Scientist: The starting design is a 68-residue minibinder against the helicase C-terminal domain of Rubella virus non-structural polyprotein p200.

The target sequence is: RHTWRFPDCWAARLRAGLDYDIEGERTGIFACNLWDGRQVDLHLAFSRETVRRLHEAGIRAYTVREAQGMSVGTACIHVGRDGTDVALALTRDLAIVSLTRASDALYLHELEDGSLRAAGLSAFLDAGALAELKEVPAGID

The starting binder is: GIKKLTKAQAREILARYPVRRNEDDNVITARYFDEEDGREYLGAFLYDDDGDLDDVDEIDSAFAIPLN

This is the structural model for those sequences.
């Protein structure tokens, strides 16, 4: 499978992290960092409960399932440590959908400390961002 | 860490422990105690799209998430 939606440097990370058979036709850079509160084109969460939390905080968001087929420049994935978010993020097809909406940059946000490691998404951070991610006890709340 | 559960393990957990149903996301969760390692887990059971949450054979994926 080939795509022009994002560069091959990102496709390579998806191949390594998810065994996703995809090659990027575009050359360029792609950044995956921790979200610092900046504006992005699309806010995502795995569960409807987390979308409701984001809406209560004034952030318009979609579930990963609702976002299938969307294509944007930048996106942020918000992840909690509850069992539903983690279980859905561990689902390969939904993880792929969440990681493939953005063409230029992706941001990952921990709604609770340790949620990205619990959900298996920390492996997709750029190395500098991964090094800054907090160590927390294993498990969920 | 997180571990994957078999369908047989899922059937046993869902038969023994109270569950929380998240029908909007097709997920059932149950807190359970694993006698082999002495730890408490949240079992998370993801069902097929449009799956019957009363039918364990429709579980697509099952995980045990530690409750530390």

How does it sit on the target?

Colleague: It has no reliable placement. Every structure and effect on binding here is a computational judgment drawn from a predicted interface, not a measurement.

Scientist: What does L46I do, in the binder's third strand?

Colleague: It is predicted to improve binding and becomes the parent sequence, the baseline for further mutations. The binder now settles into place, with Ile46 against Ala87 and Leu88 on a target helix. Isoleucine branches nearer the backbone than leucine, which may suit both the strand and this nonpolar patch.

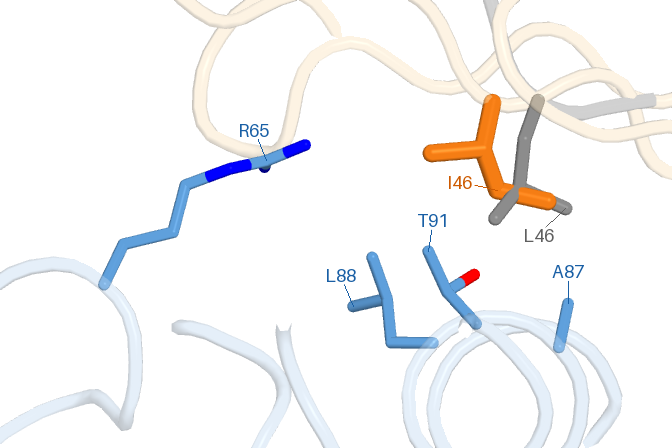
L46I, with the old side chain gray, the new one orange, and target Arg65, Ala87, Leu88 and Thr91 blue. Only one of the repeated predictions is pictured each time, with dashes for its possible hydrogen bonds; only those that persist from model to model count as bonds in the text.

Scientist: And an aromatic ring there, I46Y?

Colleague: That is predicted to be very harmful. The fit against target Ala87 and Leu88 gives way to an uncertain placement, perhaps because tyrosine is too bulky.

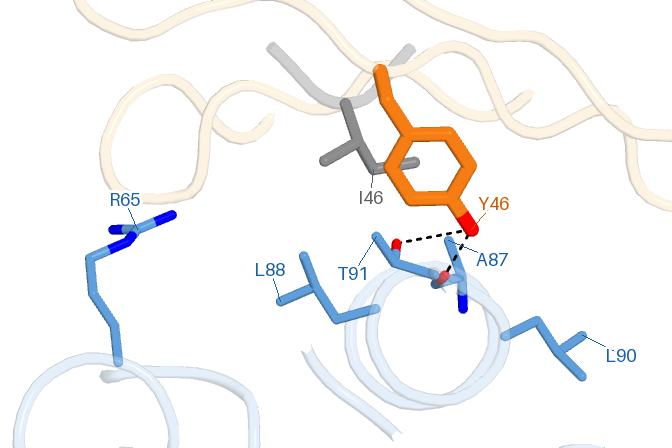
I46Y beside target Ala87, Leu88, Leu90 and Thr91.

Scientist: What about I46Q?

Colleague: It is predicted to impair binding severely, leaving no dependable pose. Glutamine is flexible, but its polar amide probably makes a poor partner for target Ala87 and Leu88.

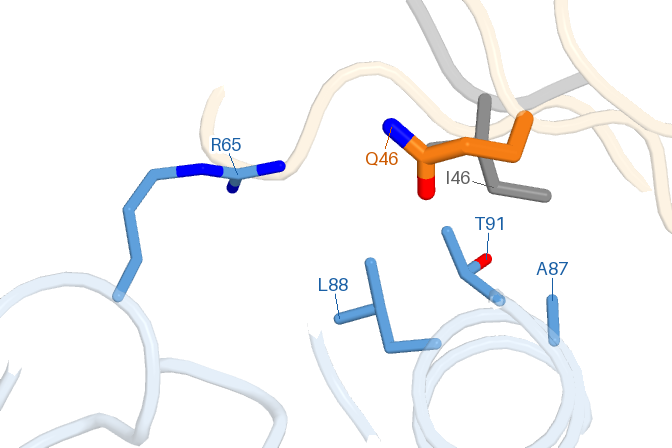
I46Q with target Arg65, Ala87, Leu88 and Thr91.

Scientist: How does the loop mutation D25Y fare?

Colleague: This mutation is predicted to be highly harmful. Binder Asp25 nestles among target Ser47, Arg48, Thr84 and Leu88, hydrogen bonding to the Arg48 backbone while its own backbone bonds to target Arg65. The mutant cannot be placed reliably, suggesting that a large ring does not fit this arrangement.

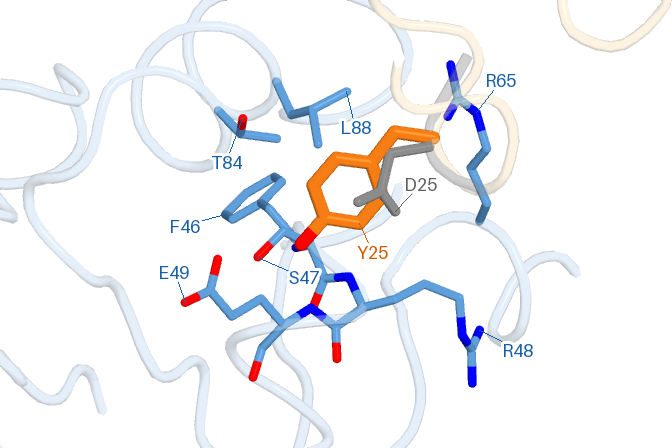
D25Y laid onto the parent sequence's pose, near target Ser47, Arg48, Arg65, Thr84 and Leu88.

Scientist: And T29L, in the second strand?

Colleague: It is predicted to be helpful and joins Ile46 in the parent sequence. Thr29 has no consistent contact, whereas Leu29 grazes target Gly83 and Thr84. Extra nonpolar reach may contribute, though so light a touch hardly explains the gain.

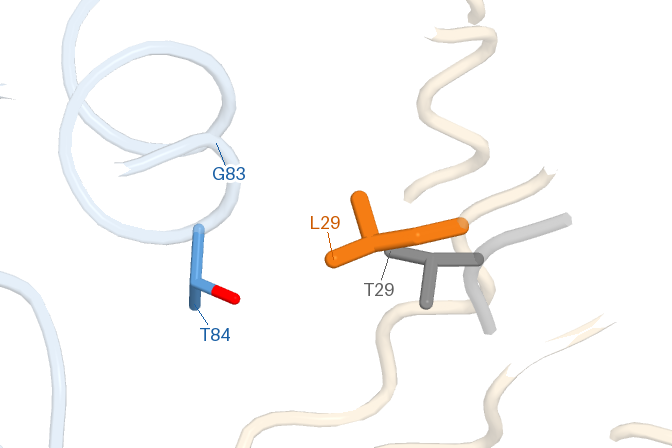
T29L beside target Gly83 and Thr84.

Scientist: What happens with I46N?

Colleague: Asparagine is predicted to impair binding greatly. The defined pose against target Ala87 and Leu88 disappears, as with glutamine, supporting the idea that this patch prefers hydrocarbon to an amide.

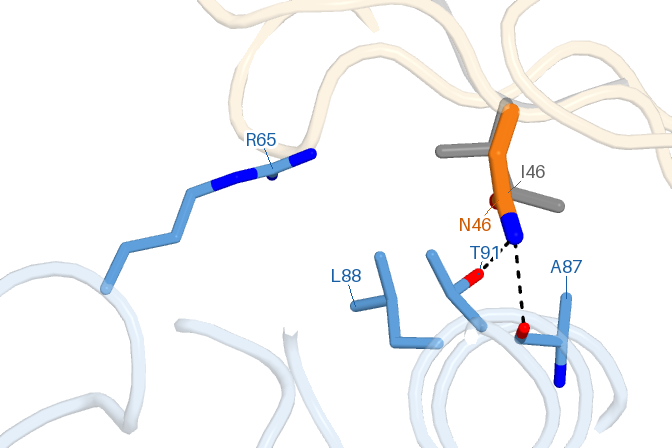
I46N near target Arg65, Ala87, Leu88 and Thr91.

Scientist: And L29P?

Colleague: Proline is predicted to be very harmful. Leu29 only brushes target Gly83 and Thr84, yet the whole placement becomes uncertain. Proline restricts the backbone and lacks an amide hydrogen, so it probably disrupts the binder's strand.

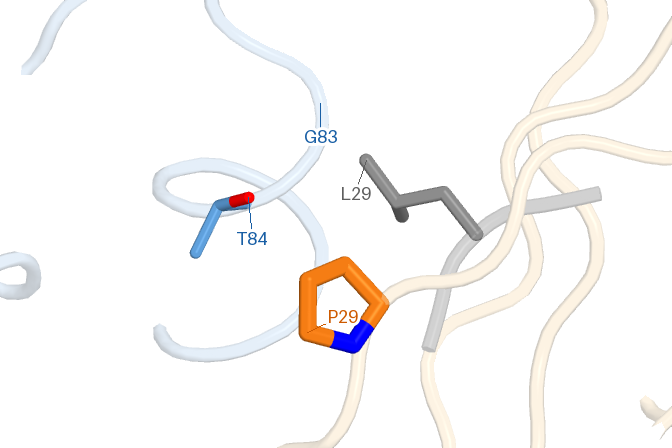
L29P with target Gly83 and Thr84.

Scientist: What does F63Y do in the fourth strand?

Colleague: It is predicted to impair binding. Phe63 rests against target Leu90, and tyrosine keeps that contact while adding a hydrogen bond to the Leu90 backbone. The bond may not repay the cost of taking a polar group out of water.

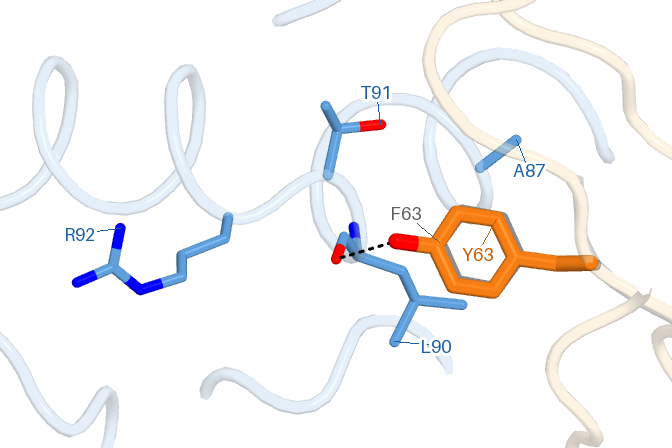
F63Y near target Ala87, Leu90, Thr91 and Arg92.

Scientist: How about Y47P, in the third strand?

Colleague: That is predicted to be severely harmful. Tyr47 only skims target Arg65, but the mutant has no settled pose. Proline may distort the strand that also holds binder Ile46.

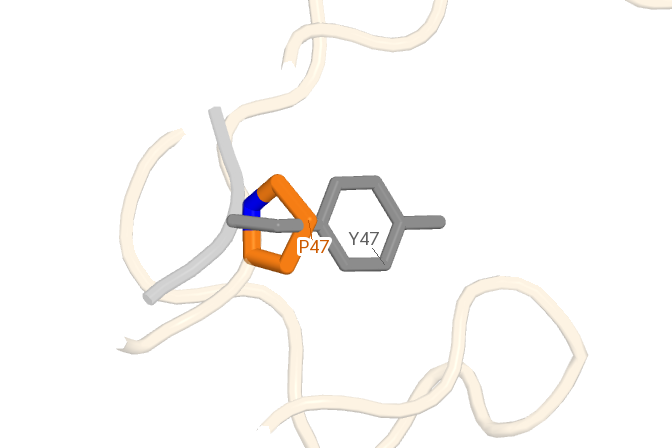
Y47P, with no target residue close enough to draw.

Scientist: And Y47Q?

Colleague: Glutamine is also predicted to impair binding greatly. It makes the same faint contact with target Arg65 as tyrosine, so the contacts do not explain the loss.

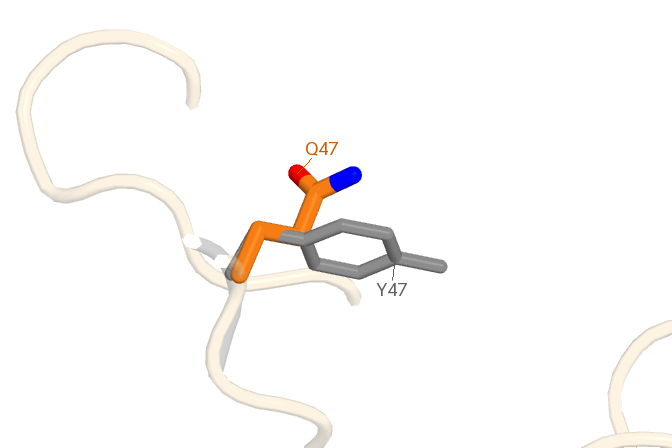
Y47Q, with no target residue within drawing range.

Scientist: What about I2V, near the binder's amino terminus?

Colleague: It is predicted to improve binding, so Val2 enters the parent sequence. Both side chains lie against target Leu90. Elsewhere, binder Phe63 gains contact with target Thr91, and binder Ile65 with target Ala87. The smaller valine may let the fourth strand settle closer.

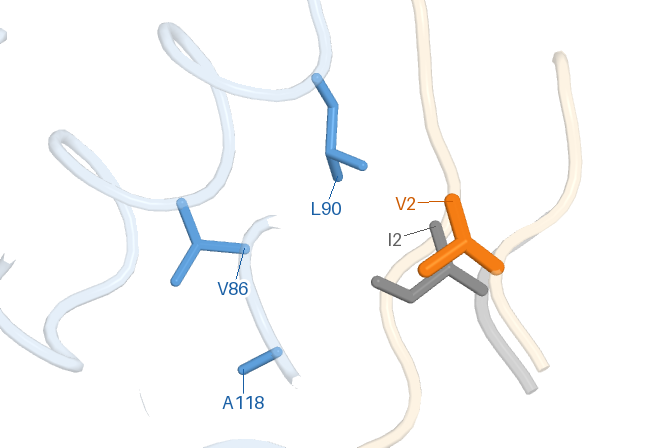
I2V beside target Val86, Leu90 and Ala118.

Scientist: With that in place, what does F63H do?

Colleague: Histidine is predicted to be harmful. It retains the contacts with target Leu90 and Thr91 and adds a hydrogen bond to the target's Ala87 backbone. Binder Leu29 gains contact with target Gly83, while binder Asp24 loses target Arg48. Again, a more polar ring seems less suitable despite a new bond.

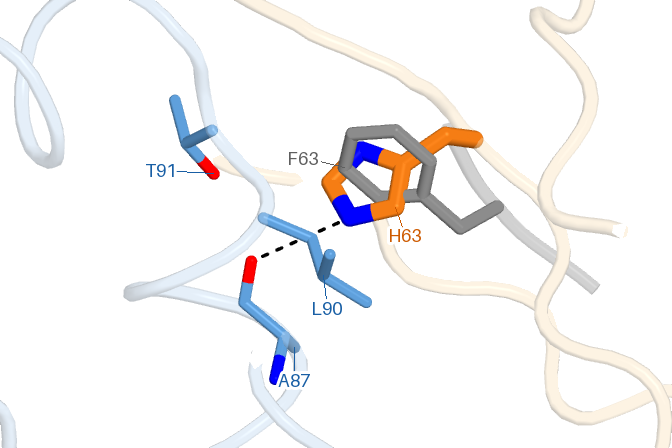
F63H with target Ala87, Leu90 and Thr91.

Scientist: And the loop mutation D24E?

Colleague: This one is predicted to be helpful and is carried into the parent sequence. Glu24 leans on target Arg48, as Asp24 does, and adds a salt bridge to target Arg52. The extra methylene probably brings the negative charge within reach.

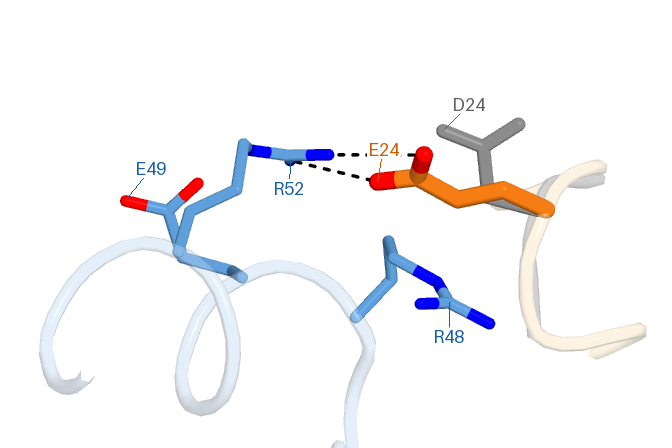
D24E near target Arg48, Glu49 and Arg52.

Scientist: How does the F63V mutant compare?

Colleague: The change is predicted to impair binding. Phenylalanine's packing against target Leu90 and Thr91 is replaced by a glancing contact with target Ala87. Valine is nonpolar but apparently too short.

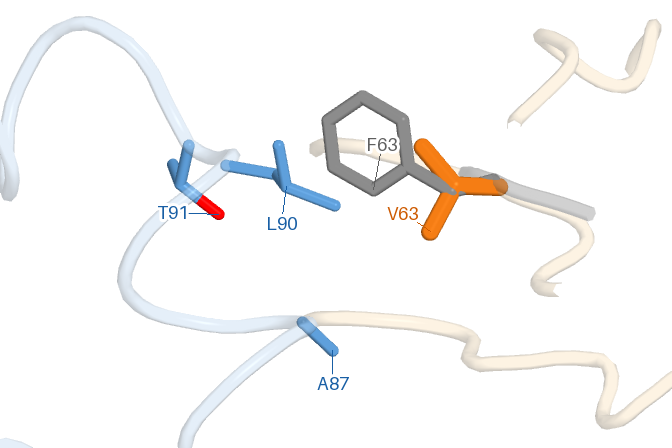
F63V beside target Ala87, Leu90 and Thr91.

Scientist: What about I65T, further along that strand?

Colleague: It is predicted to be very harmful. Ile65 sits in a hydrophobic cluster of target Val86, Ala87, Leu90 and Ile140, and with threonine the binder has no convincing placement. A smaller side chain bearing a hydroxyl probably fills that cluster poorly.

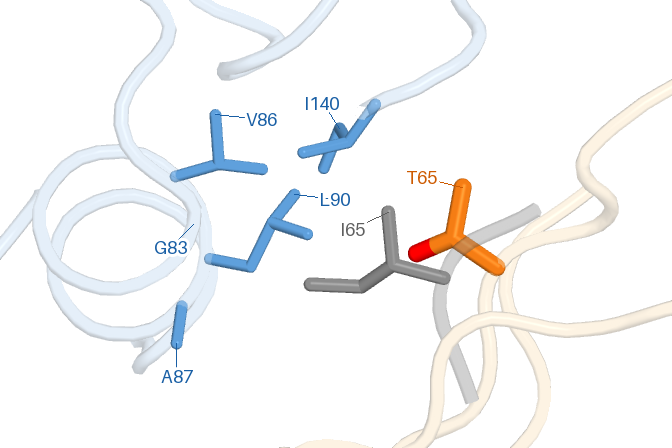
I65T among target Gly83, Val86, Ala87, Leu90 and Ile140.

Scientist: And D25T?

Colleague: Threonine is predicted to impair binding severely. Aspartate's network around target Ser47, Arg48 and Arg65 gives way to an uncertain pose. Small size alone seems insufficient without the carboxylate.

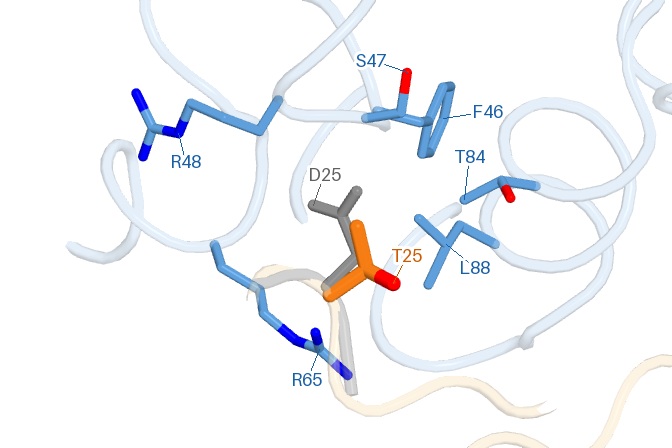
D25T laid onto the parent sequence's pose, near target Ser47, Arg48, Arg65, Thr84 and Leu88.

Scientist: What does D25E do?

Colleague: It too is predicted to be highly harmful. Glutamate keeps the bond to the target's Arg48 backbone and forms salt bridges with Arg48 and Arg65, but its own backbone no longer bonds to Arg65. Binder Val27 and Ile46 also lose target Leu88, and binder Leu42 loses target Gly83. The longer side chain probably pushes the surrounding surfaces apart.

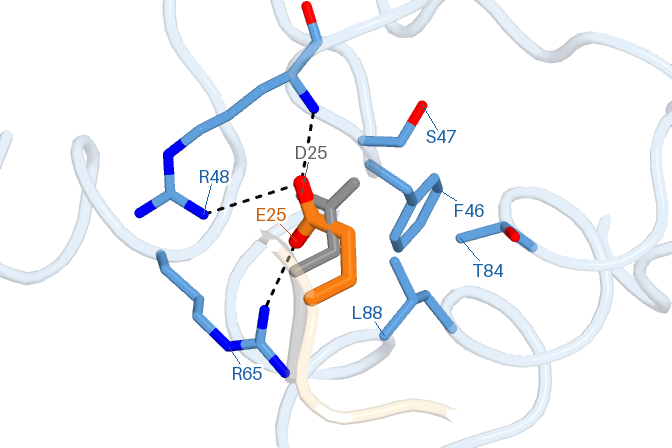
D25E among target Ser47, Arg48, Arg65, Thr84 and Leu88.

Scientist: And Y47R?

Colleague: Arginine is predicted to impair binding. In the current parent sequence, the Tyr47 backbone hydrogen bonds to target Arg65, and the mutant keeps that bond. Binder Leu42, Ile46 and Phe63 lose target Gly83, Leu88 and Thr91, respectively, while binder Leu29 gains Gly83 and Phe63 gains target Ala87. This suggests a shifted fit, though the local contact does not explain why.

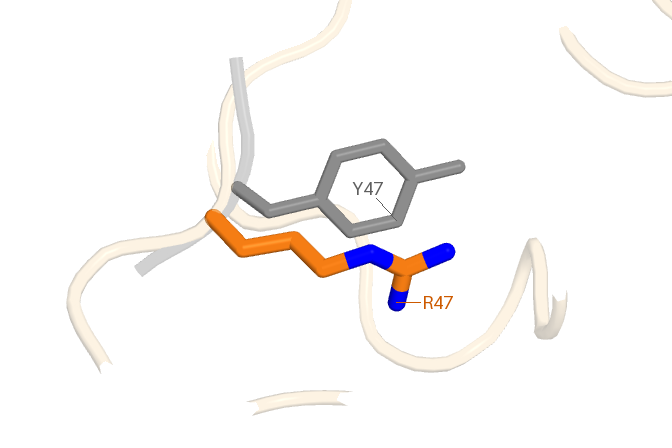
Y47R, with no target residue near enough to show.

Scientist: Which design ranks highest overall?

Colleague: The one combining I2V, D24E, T29L and L46I. Together they are predicted to improve binding greatly over the start, with a confidently modelled interface.

Its sequence is: GVKKLTKAQAREILARYPVRRNEEDNVILARYFDEEDGREYLGAFIYDDDGDLDDVDEIDSAFAIPLN

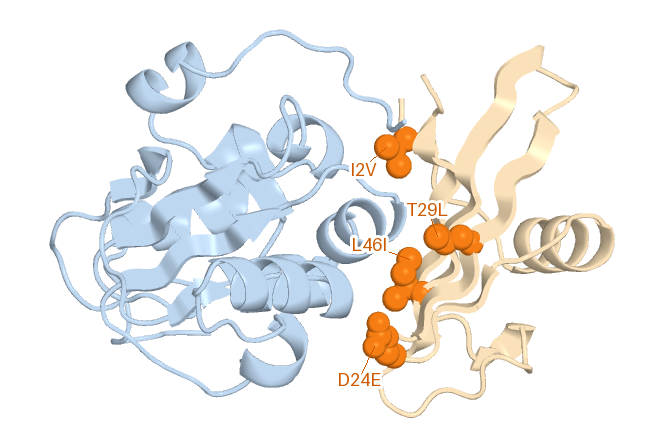
The whole final complex, with the target pale blue, the binder pale orange, and the side chains changed by I2V, D24E, T29L and L46I as orange spheres.

Scientist: So what does this target want from a binder?

Colleague: The predictions favor closely fitted nonpolar side chains along the target helix bearing Val86, Ala87, Leu88 and Leu90. On the binder, that means isoleucine at 46 and 65, phenylalanine at 63 and the compact valine at 2, with leucine at 29 on the fringe. Near the target's arginines they favor acids of particular lengths: a short Asp25 bonding to the target's Arg48 backbone, and a longer Glu24 reaching target Arg52. Tyrosine is preferred at binder position 47, although its bond comes from the backbone.

Binder Val27 and Leu42 add packing, and binder Pro66, Leu67 and Asn68 hold the target loop from Gly139 to Asp141, but no mutant tests those positions.

The predictions argue against proline at strand positions 29 and 47, more polar residues at 46, 63 or 65, a shortened side chain at 63, and replacing Asp25 even with glutamate. They also suggest that an added hydrogen bond or salt bridge is a poor trade when it costs the packing around it.